Candidate mutations in an antibody Fv against ribosomal protein eL18

The target was the large ribosomal subunit protein eL18 from Candidatus Thermoplasmatota, in a sequence that may be one domain of the protein. Every structure and every binding outcome below was computed by a model, and none was measured.

Target sequence: MKKSNPQITELIDYLYESAEKHGADIWKAVAKKLEKPSRNWAEVNVEKIAKHLNEGETALVTGKVLGDGIASKMEVAAINFSEQARKKIEEAGGKCYSLREIVDKNPKGKGIRIIGG

The binder was an antibody Fv, with its heavy chain variable domain called HC and its light chain variable domain called LC. Residues are numbered sequentially along each chain, not by an antibody numbering scheme.

Starting design: VH: EVQLQESGPSLVKPSQTLSLTCSVTGDRINLYKWSWIRKFPGNKLEYMGYIWSDGVIYYHPSLKSRISITRDTSKNQYYLQLNSVTTEDTATYYCASRSGSVWGAGTTVTVSS VL: DIVLTQSPATLSVTPGDSVSLSCRASQSVENFLHWYQQKSHESPRLLIKYAKRLVSGIPSRFSGSGSGTDFTLSINSVETEDFGMYFCQQRNKKPSTFGGGTKLEIK

The two are predicted to dock like this:
């Protein structure tokens, strides 16, 4: 199946290249999840992230973060955030990252937990 | 549009050093991965190694004692040195961007007395 | 090193035929398998990356399939400009390796 969005195919390529460059298999795993049709990508509410995330970890959602429930002080990387999700995370003292941003800040992927739907 | 062009000698004597230059236009070499690949007589391809924009290097294990890949970002060029060549190093040498997305035209190097 | 075995070594066809070129890996390369075309006196041209993804600008008659150890490049209705050499490359494990090639020629 061919991806028609060049921004997504460029991100997938960036993730594969970053996995090779840094010896970090997590980026390869993330890239493989994004190769699925976008309708099959994760959609995860902030409350689920807060419940599954251990202290010191960064959440990575291979899809969209939604704003239902209570957020905590957490760092979350995703393809997209709803306005409500971003607001709740930031108001709780957390941070929202794009996938490219989190690869650049944490190239070896230490302390990252992938959270699915 | 990225373009790559190899330059250097077409004939090198055994035991000497082969030195090639890849000149890049249409992109900055301080981005991405830049590779050297060679094609032997008989159509066998060998991935020789690469240099990343931040200086991370990889060399094929069989070449590791003899190969050097370097860059000069001010000239937008990167280089191949292969020491102590033998006739088995006779090949067409290519530089390539992103491990094969864009290739230079290639330069044929013969190693002989 | 991962060995890639391409078959057949030579494939003679008439324009309009549909063909399949095989690449088999000695161990799994997952989807890190790429296909190149090289015509006489030209540099290699990337056709397919990551087993199945058609490169921008490559005609849609080219397609790739497979994962793991068995891969196929398919050309639907071969055109005269398609004759030449085809190589597969794996990038799953270092050193990256290439297959020996398949020559596609007119008959």
């Amino acid at each position: 199946m061919k991806k028609s969005n060049p921004q997504i195919t460029e991100l997938i390529d960036y993730l594969y290249e970053s996995a090779e460059k840094h010896g970090a298999d997590i980026w390869k795993a993330v890239a493989k999840k994004l190769e699925k049709p976008s309708r099959n990508w994760a959609e995860v509410n902030v409350e689920k992230i807060a419940k599954h995330l251990n202290e010191g970890e960064t959440a990575l959602v291979t899809g969209k973060v939604l704003g239902d429930g209570i957020a905590s002080k957490m760092e979350v990387a995703a393809i997209n955030f709803s306005e409500q999700a971003r607001k709740k995370i930031e108001e709780a003292g957390g941070k929202c990252y794009s996938l490219r941003e989190i690869v650049d800040k944490n190239p070896k992927g230490k302390g990252i937990r992938i959270i699915g739907g | 549009e990225v373009q790559l062009q190899e330059s250097g000698p077409s004939l090198v004597k055994p035991s000497q050093t082969l030195s090639l230059t890849c000149s890049v236009t249409g992109d900055r070499i301080n981005l991405y991965k830049w590779s050297w690949i060679r094609k032997f007589p008989g159509n066998k391809l060998e991935y020789m190694g690469y240099i990343w924009s931040d200086g991370v290097i990889y060399y094929h294990p069989s070449l590791k004692s003899r190969i050097s890949i370097t860059r000069d970002t001010s000239k937008n060029q990167y280089y191949l040195q292969l020491n102590s060549v033998t006739t088995e190093d006779t090949a067409t040498y290519y530089c390539a961007s992103r491990s094969g997305s864009v290739w230079g035209a290639g330069t044929t190097v013969t190693v002989s007395s | 090193d991962i060995v890639l075995t391409q078959s057949p070594a030579t494939l003679s066809v008439t324009p309009g035929d549909s063909v399949s070129l095989s690449c088999r890996a000695s161990q799994s390369v997952e989807n890190f398998l790429h296909w190149y075309q090289q015509k006489s006196h030209e540099s290699p041209r990337l056709l397919i990356k990551y087993a199945k993804r058609l490169v921008s600008g490559i005609p849609s008659r080219f397609s790739g399939s497979g994962s793991g150890t068995d891969f196929t490049l398919s050309i639907n209705s071969v055109e005269t400009e398609d004759f030449g050499m085809y190589f597969c490359q794996q990038r799953n494990k270092k050193p990256s390796t290439f297959g020996g090639g398949t020559k596609l020629e007119i008959k």

The modelled site lay mostly on helices of the target and was rich in charge. It offered acidic residues (Glu10, Asp13, Glu17, Glu20, Glu35), basic residues (Lys21, Lys28, Lys32) and two tyrosines (Tyr14, Tyr16). In the starting design, HC Lys33 paired with the target's Glu20, HC Asp54 with its Lys21, and HC Trp52 lay against Glu17 and Lys21. On the other side, LC Glu30 paired with Lys28 and Lys32, LC Lys49 and Arg53 reached Asp13, and LC Phe32 and Tyr50 rested on Tyr16. Each candidate below changed one residue of the best design so far.

1. The first candidate carried HC W52R, in CDR-H2. Predicted binding was greatly reduced, and the starting design was kept. Trp52 had covered the target's Glu17 and Lys21 with its broad aromatic face. With Arg52, the model no longer gave a binding arrangement that could be trusted, so no new contacts can be read. A likely reason is that arginine gave up the aromatic surface and brought a positive charge towards Lys21, which is also positive.

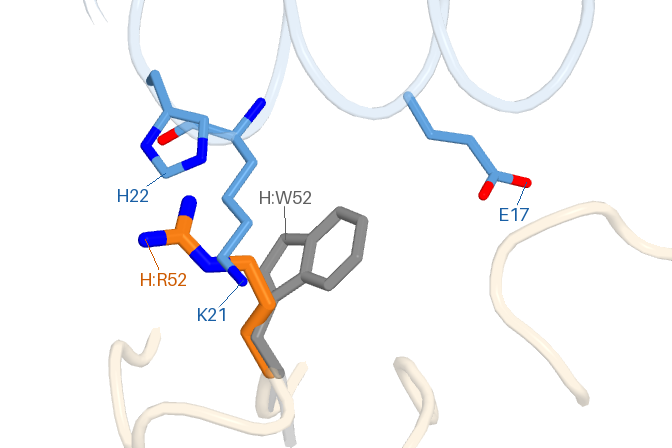
HC W52R near target residues Glu17, Lys21 and His22, with the old side chain in gray, the new one in orange and the target in blue, the variant being laid onto the earlier design's pose. Only one of the repeated predictions is pictured each time, with dashes for its possible hydrogen bonds; the discussion ignores those that don't recur across predictions.

2. The next mutation was LC R91I, in CDR-L3. It was predicted to be beneficial, and the candidate became the best design so far. Neither Arg91 nor Ile91 held a lasting contact with the target. Elsewhere, LC Phe32 gained packing on the target's Lys32, while LC Asn31 lost its hydrogen bond to Tyr16. These mixed changes do not clearly explain the gain.

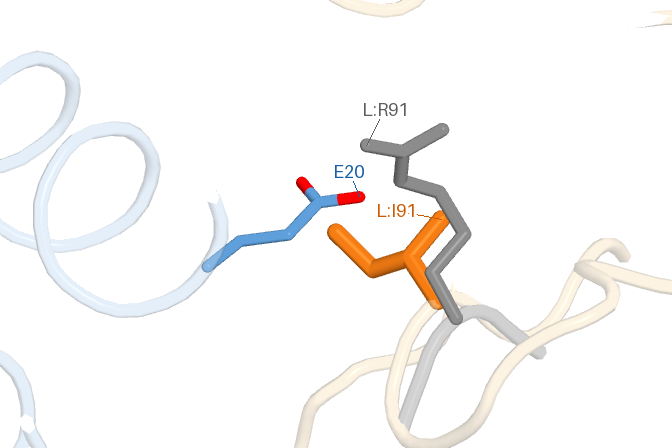
LC R91I, shown with target residue Glu20.

3. HC K33L altered CDR-H1. The mutation was predicted to be deleterious, and the best design so far stayed in place. Lys33 had formed a salt bridge with the target's Glu20, whereas Leu33 kept no lasting contact. The loss probably reflects charge: leucine is neutral and cannot pair with an acidic residue.

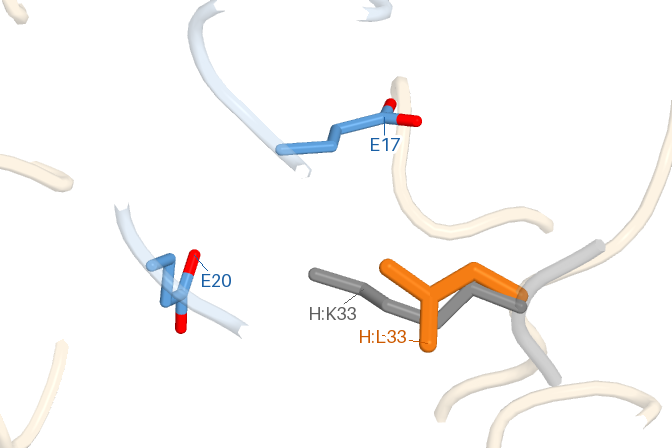
HC K33L, shown with target residues Glu17 and Glu20.

4. In this candidate the mutation was HC Y50L, in CDR-H2. There was a large predicted loss, so the mutation was not carried forward. Tyr50 had hydrogen-bonded to the target's Glu20. The model could not place the Leu50 version reliably against the target. Leucine has no hydroxyl and cannot replace a side-chain hydrogen bond, which may account for at least part of the drop.

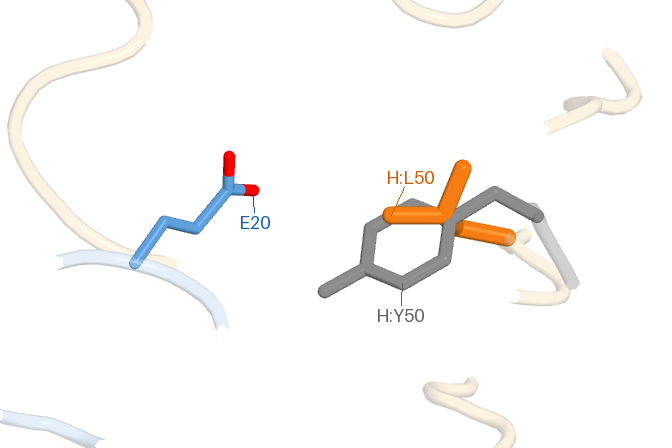
HC Y50L, shown with target residue Glu20.

5. HC V56F enlarged a hydrophobic side chain in CDR-H2. Predicted binding was essentially unchanged, and the best design so far was retained. Val56 had packed on the target's Lys21, and Phe56 did the same. HC Trp52 also gained packing on Tyr14. The extra aromatic bulk seems to have added little that valine was not already supplying.

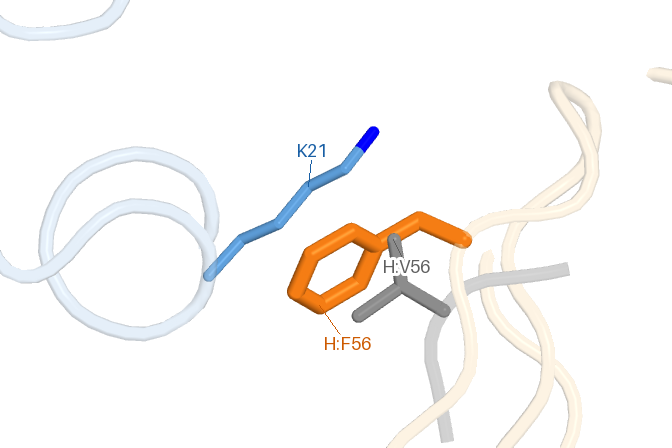
HC V56F, shown with target residue Lys21.

6. LC E30L removed an acidic residue from CDR-L1. Predicted binding was reduced, and the mutation was set aside. Glu30 had made salt bridges with the target's Lys28 and Lys32, while Leu30 made only slight contact with Lys32. Other residues partly rearranged: HC Arg98 paired with Glu17, and LC Asn92 hydrogen-bonded to Lys28 through both its backbone and its side chain, but LC Lys94 lost its packing on Glu20. The new contacts apparently did not make up for the missing negative charge beside two lysines.

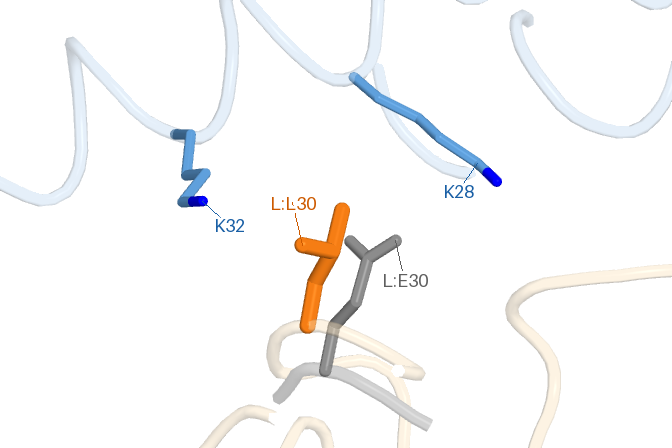
LC E30L, shown with target residues Lys28 and Lys32.

7. Here the mutation was LC Y50V, in CDR-L2. It was predicted to be strongly deleterious, leaving the best design so far as it was. Tyr50 had rested against the target's Tyr16. Once valine replaced it, no dependable arrangement of the two proteins emerged. Valine is much smaller and has no aromatic ring, so it probably covered too little of Tyr16.

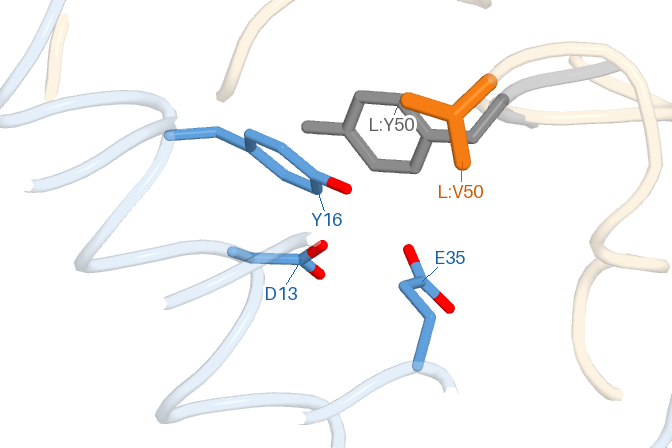
LC Y50V, shown with target residues Asp13, Tyr16 and Glu35.

8. HC R98I replaced a charged residue in CDR-H3. A large predicted gain followed, and this candidate became the best design so far, now carrying LC R91I and HC R98I. Arg98 had only grazed the target's Glu10 and Glu17, and Ile98 kept no lasting contact at all. The visible changes were in neighbors: HC Tyr32 gained packing on Tyr14 and Glu17, and HC Lys33 moved its salt bridge from Glu20 to Glu17. Perhaps removing the long, charged arginine let these residues settle on Glu17, though the contacts alone cannot prove it.

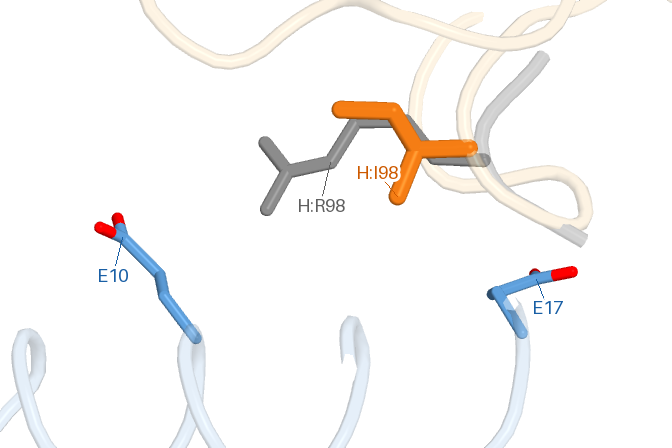
HC R98I, shown with target residues Glu10 and Glu17.

9. HC Y32R was placed in CDR-H1. Predicted binding was reduced, and Tyr32 was kept. The tyrosine had packed on the target's Tyr14 and Glu17. Arg32 still packed on Tyr14 and formed a salt bridge with Glu17, but it also sat near the target's Arg100, a like charge. Meanwhile HC Lys33 switched its salt bridge from Glu17 back to Glu20, HC Asn30 lost its hydrogen bond to Glu10, and HC Tyr50 lost its own to Glu20. The new salt bridge probably came at too high a price in repulsion and lost neighboring contacts.

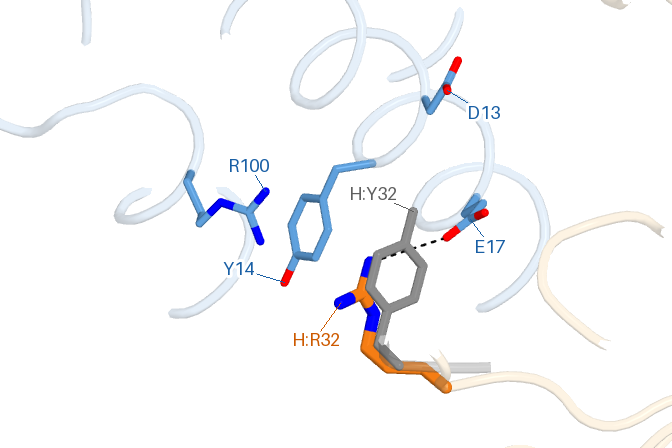
HC Y32R, shown with target residues Asp13, Tyr14, Glu17 and Arg100.

10. HC V56F was tried again, this time beside HC Ile98. Predicted binding was greatly reduced, and Val56 remained in the best design so far. Valine had packed on the target's Lys21, but the phenylalanine version yielded no arrangement the model could support. The same mutation had been neutral before HC R98I was present, so its effect seems to depend on the surrounding design. The contacts do not show why.

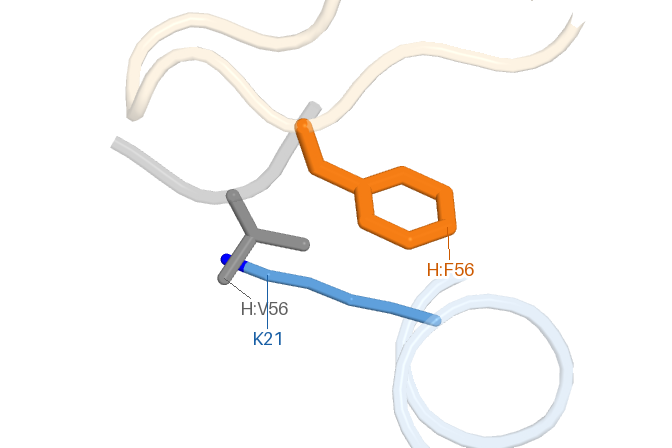
HC V56F in the design carrying HC Ile98, shown with target residue Lys21.

11. LC Y50F changed CDR-L2 by a single hydroxyl group. It was predicted to be deleterious and was not adopted. Both Tyr50 and Phe50 packed on the target's Tyr16, and LC Arg53 even gained a salt bridge with Glu35. The listed contacts therefore do not explain the loss. Since the hydroxyl was all that was removed, its polarity may matter here.

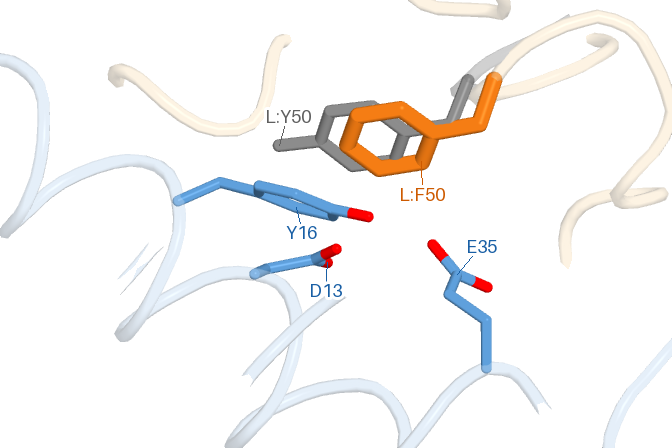
LC Y50F, shown with target residues Asp13, Tyr16 and Glu35.

12. At the same position, LC Y50L was tested next. There was again a predicted loss, and Tyr50 stayed. Leu50 still packed on the target's Tyr16, so contact with that residue was not enough to preserve predicted binding. Leucine lacks both the ring and the hydroxyl of tyrosine, and either absence could have contributed.

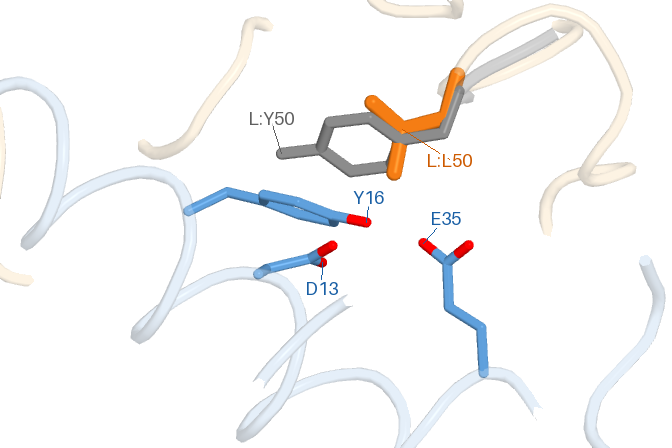
LC Y50L, shown with target residues Asp13, Tyr16 and Glu35.

13. LC N31Y brought a larger, aromatic side chain into CDR-L1. The mutation was predicted to be roughly neutral, and the best design so far did not change. Asn31 had hydrogen-bonded to the target's Glu35. Tyr31 instead hydrogen-bonded to Tyr16 and packed on Tyr16 and Lys32. One plausible reading is that the added packing offset the lost bond to Glu35, with no net advantage.

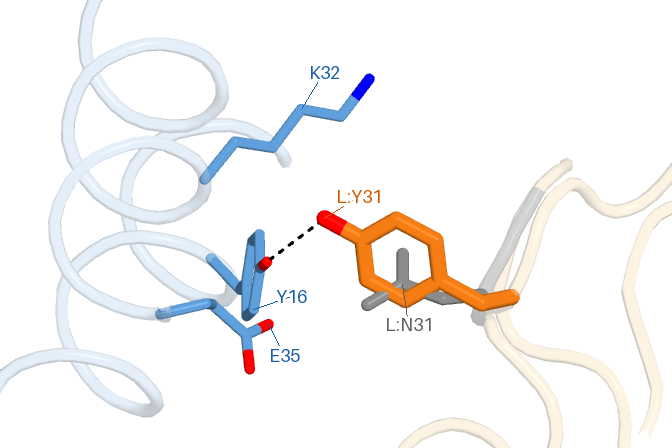
LC N31Y, shown with target residues Tyr16, Lys32 and Glu35.

14. LC F32L exchanged an aromatic residue in CDR-L1 for a smaller aliphatic one. Predicted binding was improved, and the candidate became the best design so far. Phe32 had packed on the target's Tyr16, Lys28 and Lys32; Leu32 kept the first two. Around it, LC Glu30 gained packing on Lys28, LC Asn31 a hydrogen bond to Tyr16, and LC Arg53 a salt bridge with Glu35, although Arg53 lost its packing on Thr9. The smaller leucine may have left its neighbors more room to make these contacts.

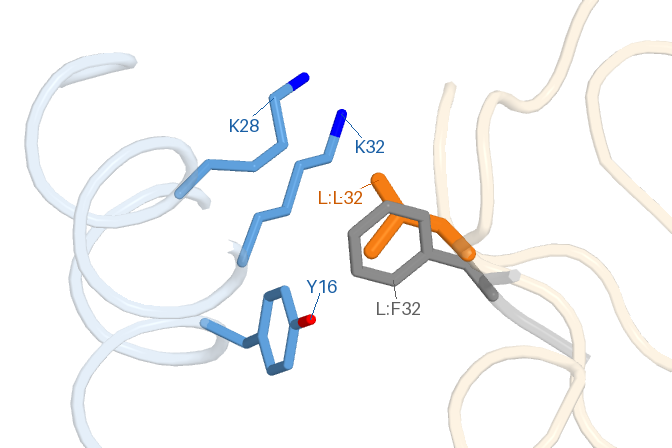
LC F32L, shown with target residues Tyr16, Lys28 and Lys32.

15. HC V56F was tested once more, now with LC Leu32 also present. Predicted binding was about the same, so the best design so far was kept. Both Val56 and Phe56 packed on the target's Lys21. As in candidate 5, the larger aromatic ring brought no evident advantage.

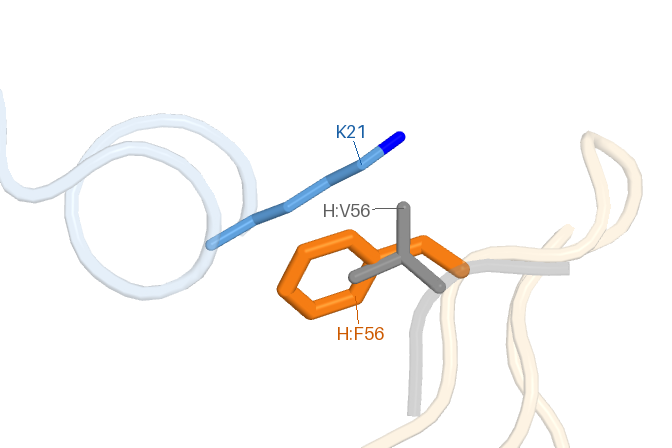
HC V56F in the design carrying LC Leu32, shown with target residue Lys21.

The overall best was candidate 14, which combined LC R91I, HC R98I and LC F32L. Its predicted binding was far better than that of the starting design, and the model was confident of its interface.

Final design: VH: EVQLQESGPSLVKPSQTLSLTCSVTGDRINLYKWSWIRKFPGNKLEYMGYIWSDGVIYYHPSLKSRISITRDTSKNQYYLQLNSVTTEDTATYYCASISGSVWGAGTTVTVSS VL: DIVLTQSPATLSVTPGDSVSLSCRASQSVENLLHWYQQKSHESPRLLIKYAKRLVSGIPSRFSGSGSGTDFTLSINSVETEDFGMYFCQQINKKPSTFGGGTKLEIK

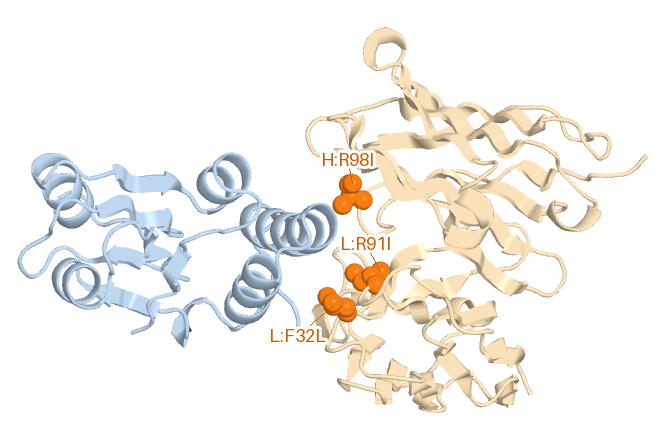
The whole final complex, with the target in pale blue, the binder in pale orange and the side chains that differ from the starting design as orange spheres.

What this target wants from a binder

The predictions favored a binder that matched the target's charges and also covered its tyrosines. On HC, Lys33 suited the acidic Glu17 and Glu20, and its neutral replacement fared worse. Tyr32 was preferred to arginine beside Tyr14 and Glu17, Tyr50 to leucine beside Glu20, and Trp52 to arginine over Glu17 and Lys21. Position 56 needed only a modest hydrophobic residue on Lys21: phenylalanine never helped, and in one background it was strongly harmful.

On LC, an acidic residue at position 30 suited Lys28 and Lys32. Position 50 favored tyrosine over Tyr16, as phenylalanine, leucine and valine were all predicted to be worse. Position 32 favored leucine over phenylalanine, while position 31 accepted asparagine or tyrosine.

Other modelled contacts were never tested by mutation, including HC Asp54 with Lys21, LC Lys49 with Asp13, LC Arg53 with Asp13 and Glu35, and LC Lys94 with Glu20. They are reasonable to keep, but their importance is unproven.

Several things are best avoided: positive charge at HC 52, loss of the charged residues at HC 33 and LC 30, and the assumption that a bigger side chain or one more salt bridge must help. Isoleucine was favored over arginine at HC 98 and LC 91, although neither isoleucine held a lasting contact with the target. A residue can therefore matter to the prediction without touching the target, and the reason may remain uncertain.